# Mutating a nanobody against an archaeal eL8-family domain, one trial at a time

The target is an archaeal protein from the ribosomal eL8/eL30/eS12/Gadd45 family, possibly a single domain of a longer chain. Proteins of this family are best known for binding RNA.

Target sequence: MEAKTETVAKIKKLIEDEKIVLGTNVTLKELKKGNLSKVYLSSNVPASVKEDIEHYAKIADVEVVVTQLTNEDFGVICKKSFLISVSGQKK

The binding site is formed mainly by two helical stretches. One supplies K4, T5, V8, A9, K12 and E16; the other supplies E72, D73, V76 and I77. Loop residues A3, L69, K79 and K80 complete it. The surface is mixed: small greasy patches around V8, V76 and I77, ringed by lysines and a few acids.

The binder is a nanobody, numbered sequentially along the chain rather than by an antibody scheme.

Starting binder: QVQLQESGGGLVQPGGSLRLSCAASGTNVSKTVLGWYRQAPGKERELVASIYLRGKTDYAESVEGRFTISRDNVKNTLYLQMNSLKPEDTAMYYCRDFVSDSWGQGTQVTVSS

In the starting model, CDR2 did much of the work: Y52 touched target L69 and D73, L53 lay against E72, D73 and V76, R54 paired with E72, and D58 contacted K4 and T5. In CDR3, F98 covered V8 and K12, V99 met V76, R96 paired with E16, and D101 paired with K12 and K79. V33 (CDR1) and L47 (framework) added greasy contacts to I77 and T5.

Everything here, structures and binding outcomes alike, was computed; nothing was measured at the bench. "The template" means the best design so far, and each mutant is compared with it.

## 1. Y52E

This mutant swapped a CDR2 tyrosine for glutamate, and the calculation strongly disfavored it. The template stayed as it was. Y52 had rested on target L69 and D73, while the model could not place E52 reliably. A likely reason is charge: glutamate brings a negative group to a spot beside the equally negative D73, and gives up the aromatic ring that had covered L69.

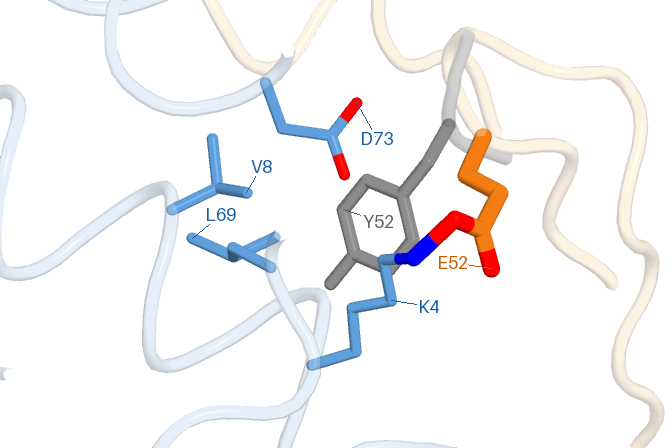
Close-up of Y52E with target residues K4, V8, L69 and D73; the old side chain is gray, the new one orange and the target blue. Only one of the repeated predictions is pictured each time, with dashes for its possible hydrogen bonds; the text follows the consensus of the predictions, so the two can differ.

## 2. Y52F/F98L

Here the same CDR2 tyrosine became phenylalanine, and F98 in CDR3 became leucine. Together they were disfavored by the calculation, and the template was kept. F52 held on to L69 and D73 and also reached V8. L98 kept its backbone hydrogen bond to K12 but lost the contact with V8 that F98 had made. Elsewhere, D58 gained hydrogen bonds to K4 and T5. On paper that looks like a fair trade, so the contacts don't explain the drop, and the pair can't be split into a good and a bad half.

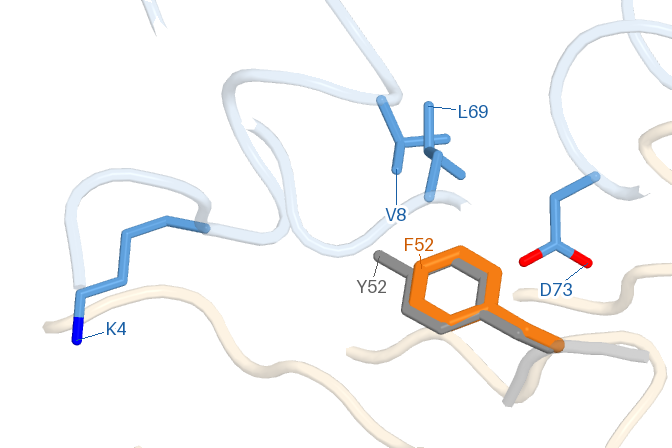
Close-up of Y52F with target residues K4, V8, L69 and D73.

## 3. Y59E/F98L/V99H

This triple mutant again carried F98L, now with Y59E at the edge of CDR2 and V99H in CDR3. It is expected to help binding, and it became the new template. Residue 59 only grazed T5 before and after. L98 again kept its backbone bond to K12 without touching V8. The clearest gain was at 99: valine had only rested on V76, whereas the histidine side chain also hydrogen-bonded to V76's backbone. That is chemistry valine cannot offer, and it may have contributed. V33 also picked up V76 and D73, while L53 lost its side-chain contact with D73. No single mutation can be given the credit.

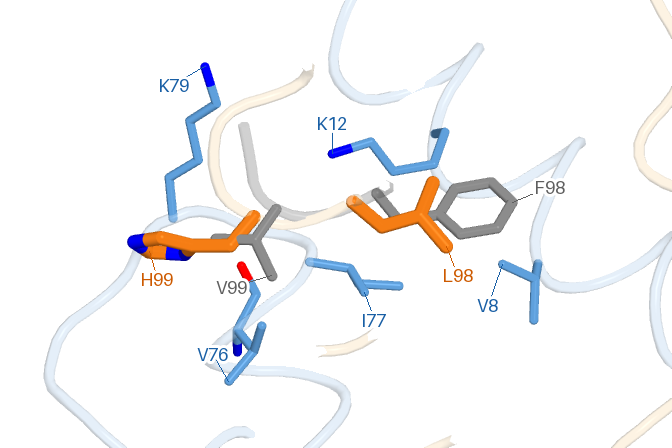
Close-up of F98L and V99H with target residues V8, K12, V76, I77 and K79.

## 4. L98F/D101E

Starting from the new template, this mutant returned position 98 to phenylalanine and lengthened the CDR3 aspartate at 101 to glutamate. The calculation rated it far worse, so neither mutation was carried forward. F98 did recover its contact with V8. D101, however, had paired with both K12 and K79, and E101 kept only the K12 salt bridge while sitting near the like-charged E16. Losing one of two charge pairs is a plausible cost, though the two mutations were not tested apart.

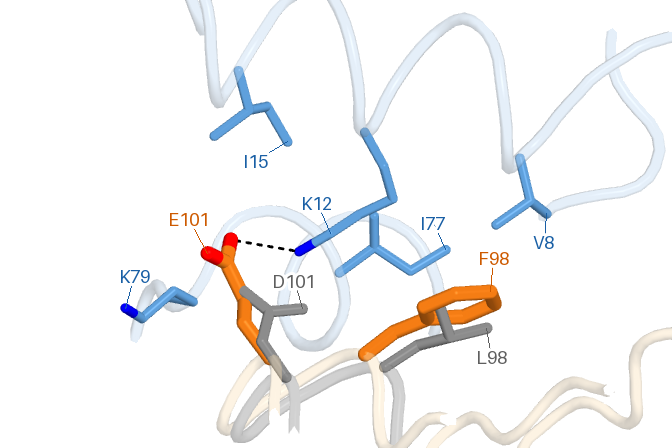
Close-up of L98F and D101E with target residues V8, K12, I15, I77 and K79.

## 5. S50G/Y52F

Two CDR2 mutations came next: S50 to glycine, and Y52 to phenylalanine. The pair was favored by the calculation and became the template. Residue 50 brushed T5 either way. In this template Y52 already touched V8, L69 and D73, and F52 added K4. D58 gained hydrogen bonds to T5 and to the backbones of K4 and T5. There were losses too, including V33's contact with D73, L47's with A9, and K56's hydrogen bond to Q68. Phenylalanine, lacking tyrosine's polar hydroxyl, may suit this largely greasy contact better, but S50G changed at the same time.

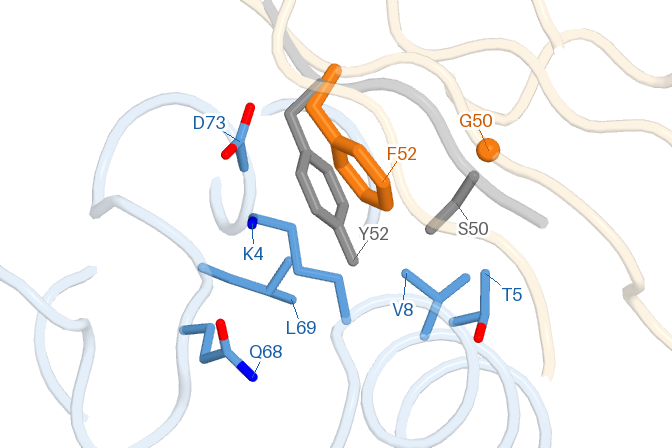
Close-up of Y52F and S50G with target residues K4, T5, V8, Q68, L69 and D73.

## 6. F52G

This mutant cut the CDR2 phenylalanine back to glycine. It is expected to hurt binding badly, and the template did not change. F52 had been touching K4, V8, L69 and D73 at once; for G52 the model gave no dependable placement. Since glycine has no side chain, nothing remained to fill that space, which is probably the main cost.

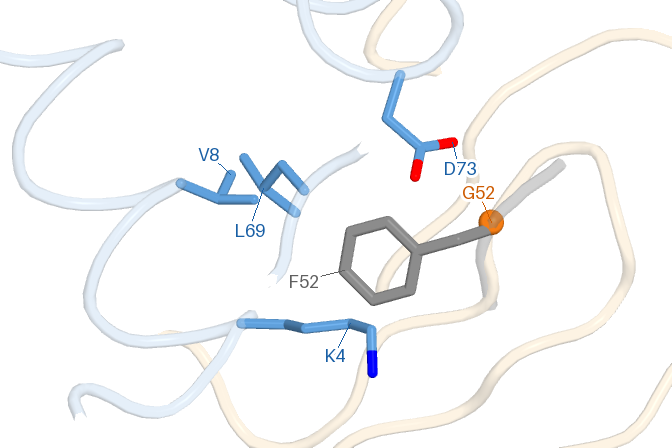
Close-up of F52G, laid onto the earlier design's pose, with target residues K4, V8, L69 and D73.

## 7. D58K

At the far end of CDR2, D58 was changed to lysine, reversing its charge. The result was strongly disfavored by the calculation, and D58 was retained. The aspartate had been hydrogen-bonded to T5 and to the backbones of K4 and T5, and it lay against both residues. K58 had no trustworthy position in the model. Placing a positive side chain next to K4 would be expected to cause repulsion where the aspartate had been well matched.

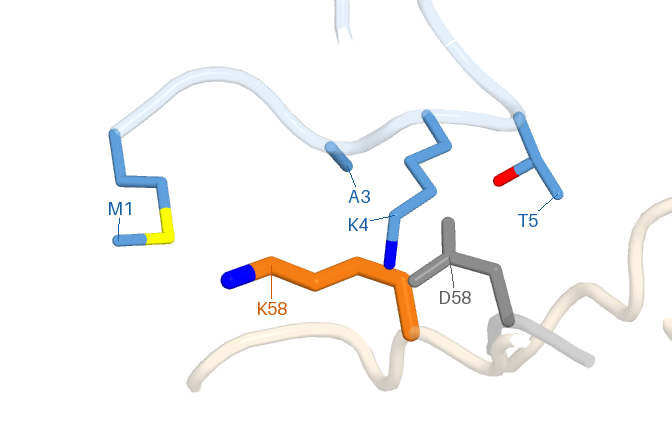
Close-up of D58K with target residues M1, A3, K4 and T5.

## 8. L53V

This one trimmed the CDR2 leucine at 53 to valine. The calculation saw essentially no difference, and the template kept its leucine. L53 had touched E72 and V76 and made a backbone hydrogen bond to D73. V53 kept that bond and the E72 contact but let go of V76. Both side chains are greasy and valine is only a little smaller, which fits a neutral result.

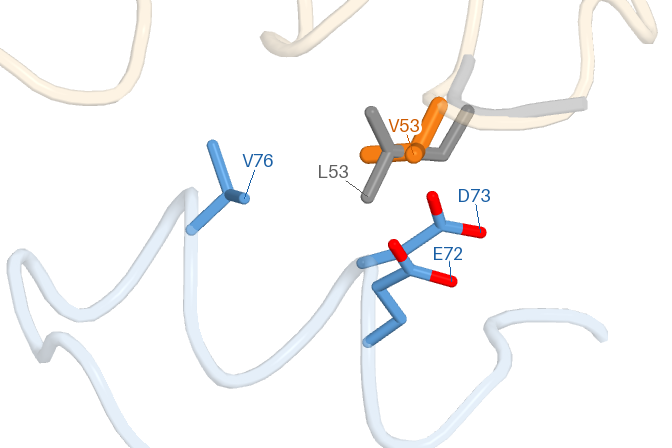
Close-up of L53V with target residues E72, D73 and V76.

## 9. K56G

In this mutant K56, also in CDR2, became glycine. The calculation favored it, and G56 joined the template. By this stage K56 no longer bonded to Q68 and merely grazed K4, as G56 does. The contacts therefore say little, but charge offers a possible reason: removing a lysine takes away a positive group close to another positive group.

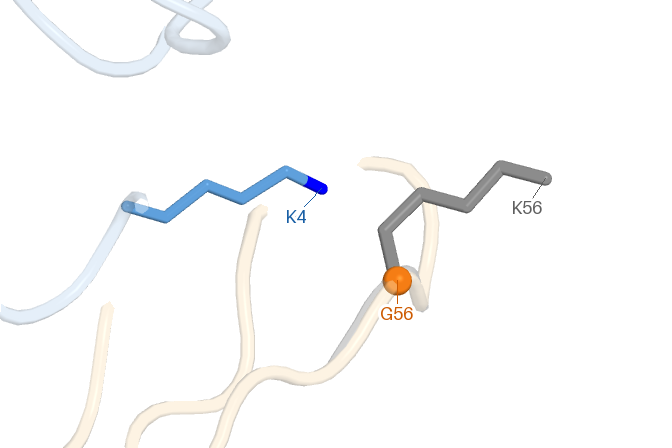
Close-up of K56G with target residue K4.

## 10. R54W/R96W/D101W

Three charged residues were replaced by tryptophan together, R54 in CDR2 and R96 and D101 in CDR3. The mutant came out far worse in the calculation, and the template stood. R54 had paired with E72, and D101 with K12 and K79; R96 sat near the like-charged K12. None of the three tryptophans was placed with confidence. Tryptophan is bulky and uncharged, so it cannot replace those salt bridges, though the individual costs are unknown.

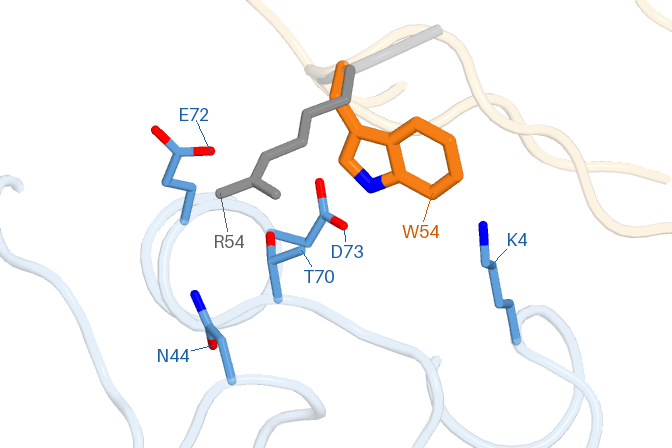
Close-up of R54W, laid onto the earlier design's pose, with target residues K4, N44, T70, E72 and D73.

## 11. L34W/H99T

This mutant paired L34W in CDR1 with H99T in CDR3. It is predicted to bind much less well, so the template was unchanged. Position 34 had no steady target contact with either residue. H99 had hydrogen-bonded to V76's backbone and touched V76 and K79; T99 kept only the V76 contact. The smaller side chain may simply reach less, but a large tryptophan at 34 could also have disturbed the binder itself, and the trial can't tell these apart.

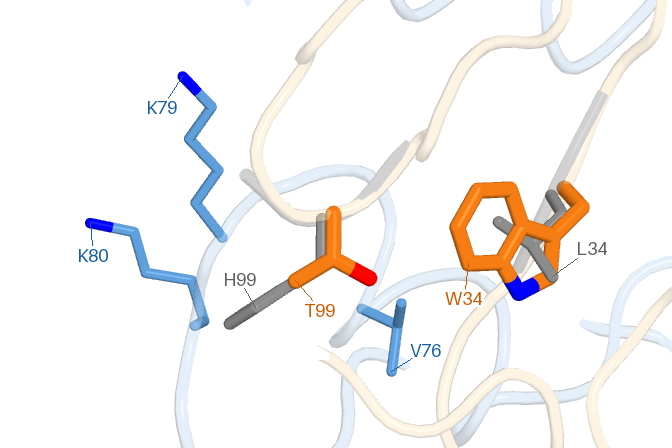
Close-up of H99T and L34W with target residues V76, K79 and K80.

## 12. F52Y

Here position 52 went back to tyrosine, with nothing else altered. The calculation marked it down heavily, and F52 stayed in the template. Y52 still touched V8, L69 and D73 but lost K4, and all of D58's hydrogen bonds to K4 and T5 disappeared. R96 regained a salt bridge with E16, which evidently did not compensate. The only chemical difference is one hydroxyl, so its added polarity seems poorly tolerated in this version of the binder.

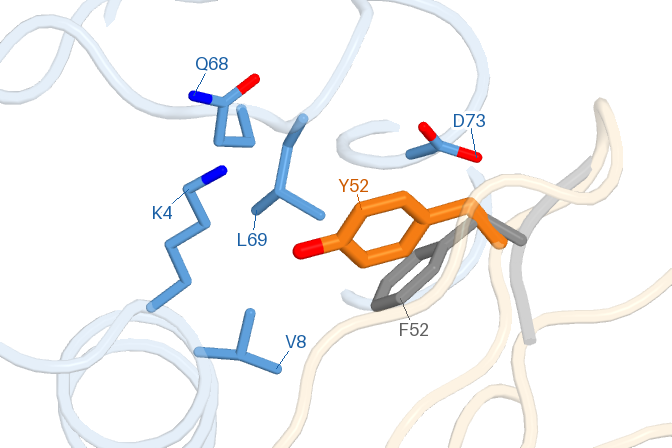
Close-up of F52Y with target residues K4, V8, Q68, L69 and D73.

## 13. L53F/D101N

This mutant enlarged L53 to phenylalanine and neutralized D101 to asparagine. Binding is expected to suffer severely, and the template was kept. L53 had contacted E72 and V76, and D101 had paired with K12 and K79; the model was unsure where either replacement sits. Asparagine carries no charge, so it cannot form those salt bridges, but the bulkier F53 may share the blame.

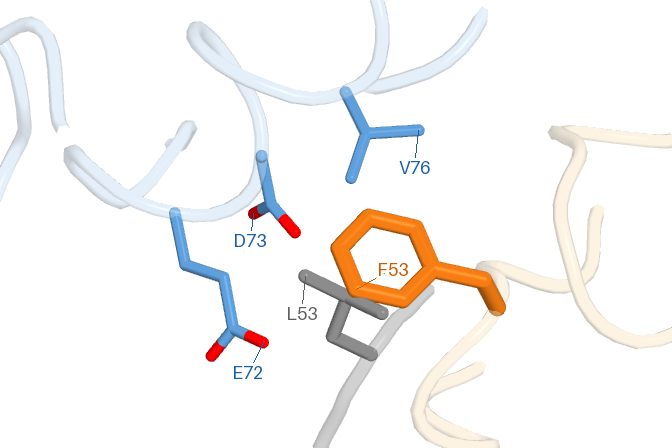
Close-up of L53F with target residues E72, D73 and V76.

## 14. V33I/G50Y/R54W

This triple mutant changed V33 in CDR1 to isoleucine, and G50 and R54 in CDR2 to tyrosine and tryptophan. The calculation strongly disfavored the set, leaving the template in place. V33 had met V76 and I77, G50 had just brushed T5, and R54 had paired with E72. No replacement had a reliable position. Losing the arginine's charge beside E72 is one likely cost; the others can't be judged separately.

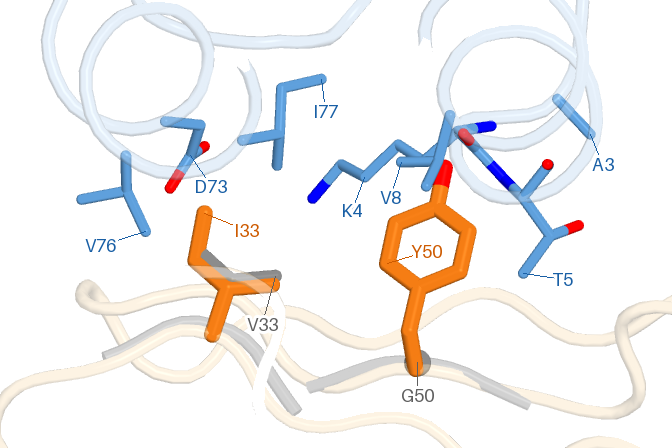
Close-up of V33I and G50Y, laid onto the earlier design's pose, with target residues A3, K4, T5, V8, D73, V76 and I77.

## 15. L98F/H99V

Both CDR3 positions reverted to their starting residues in this mutant. It scored as much weaker in the prediction, and L98 and H99 stayed. F98 still covered V8 and K12, as L98 did in this template, but the backbone hydrogen bond to K12 was gone. V99 touched V76 only, without the histidine's hydrogen bond or its K79 contact. Valine's side chain cannot hydrogen-bond, which probably accounts for part of the loss.

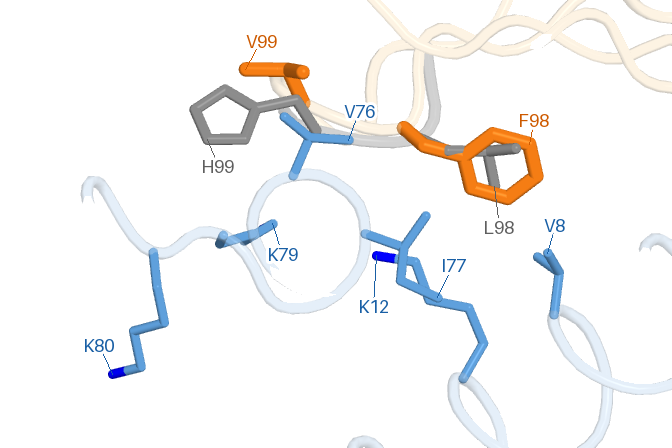
Close-up of L98F and H99V with target residues V8, K12, V76, I77, K79 and K80.

## 16. F52Y/D58L/R96E

This mutant combined F52Y and D58L in CDR2 with R96E in CDR3. It was heavily disfavored by the calculation, and the template held. None of the new side chains could be placed with confidence. D58 had supplied hydrogen bonds to K4 and T5 that leucine, being greasy, cannot make. F52Y had already been costly alone. What R96E did, close to K12, remains hidden behind the other two.

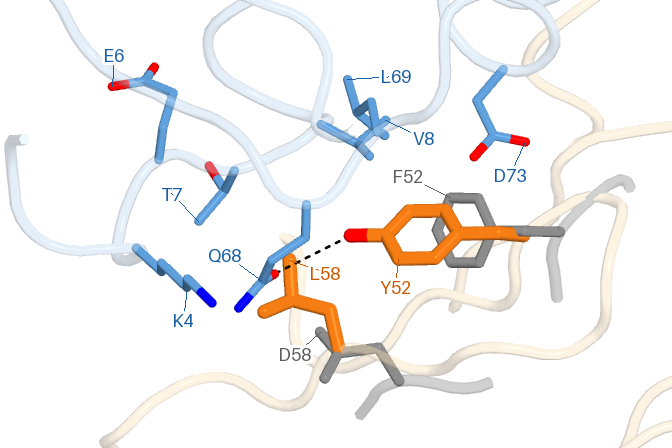
Close-up of F52Y and D58L with target residues K4, E6, T7, V8, Q68, L69 and D73.

## 17. E59Y/H99N

Here E59 went back to tyrosine while H99 became asparagine. The calculation disfavored the pair, though less severely than many others, and the template was not replaced. Residue 59 grazed T5 as before. N99 kept the side-chain hydrogen bond to V76's backbone and the V76 contact but lost K79. Asparagine is smaller than histidine, so reduced coverage is a reasonable guess, with E59Y's share unknown.

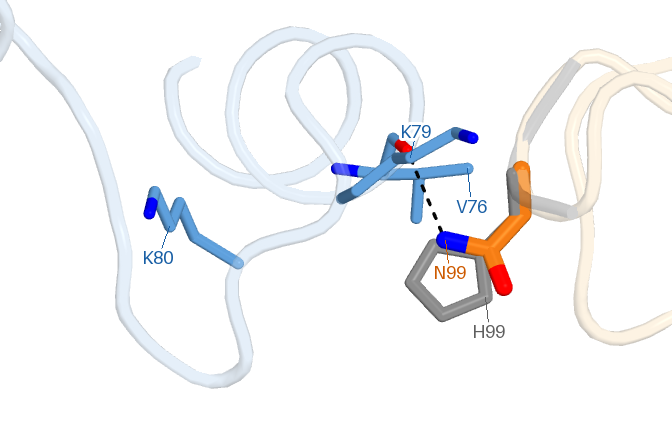
Close-up of H99N with target residues V76, K79 and K80.

## 18. F52Y/R96Y/H99W

This mutant put tyrosine at 52 and 96 and tryptophan at 99. It is expected to hurt binding greatly, and the template survived intact. The model settled on no firm position for any of the three. F52Y was already costly by itself, and tryptophan is much bulkier than the histidine that had fitted against V76 and K79. R96Y's effect can't be separated.

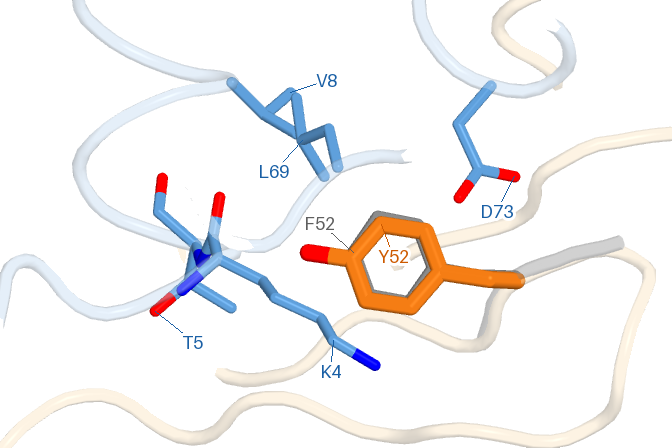
Close-up of F52Y, laid onto the earlier design's pose, with target residues K4, V8, T5, L69 and D73.

## The best design

The overall best is the template that emerged from K56G. Relative to the start it carries S50G/Y52F/K56G/Y59E/F98L/V99H, and it is predicted to be a far better binder.

Final binder: QVQLQESGGGLVQPGGSLRLSCAASGTNVSKTVLGWYRQAPGKERELVAGIFLRGGTDEAESVEGRFTISRDNVKNTLYLQMNSLKPEDTAMYYCRDLHSDSWGQGTQVTVSS

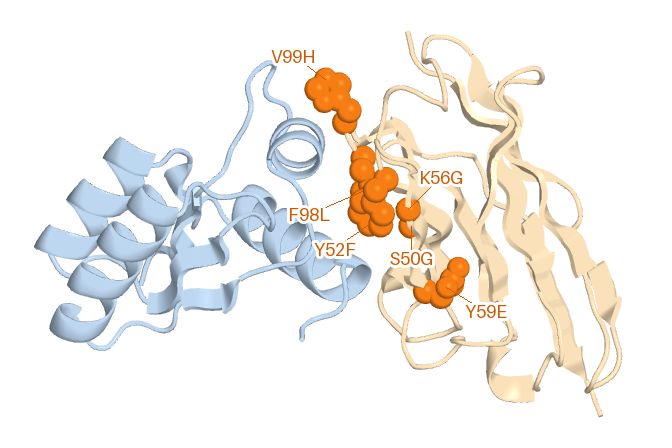
The whole final complex, target pale blue and binder pale orange, with side chains that differ from the start shown as orange spheres.

## What this target wants from a binder

The predictions favor a flat aromatic, phenylalanine, at 52, covering K4, V8, L69 and D73. Glutamate and glycine were strongly disfavored there, and tyrosine was costly once the rest of the final design was in place. Yet Y52F with F98L did not help the starting binder, so its value depends on its surroundings.

Position 58 wants a small acid that can hydrogen-bond around K4 and T5; lysine was strongly disfavored alone, and leucine failed in company. Nearby, at 56, losing a positive charge was predicted to help.

At 53, a medium greasy side chain is enough: leucine and valine were equivalent, and phenylalanine failed only alongside D101N. Around it, keeping arginine at 54 opposite E72 and aspartate at 101 between K12 and K79 looks sensible, since every mutant that replaced either was much worse, though always in combination.

In CDR3, histidine at 99 appears to suit V76 and K79, and leucine at 98 sits well over V8 and K12. Both rest on combined mutations, so treat them as good bets rather than settled rules. The same caution covers glycine at 50, glutamate at 59, valine at 33, and arginine at 96, whose nearness to K12 is not obviously ideal.

What to avoid is clearer: extra positive charge near K4, extra negative charge near D73, and uncharged bulk in place of residues that pair with E72, K12 or K79.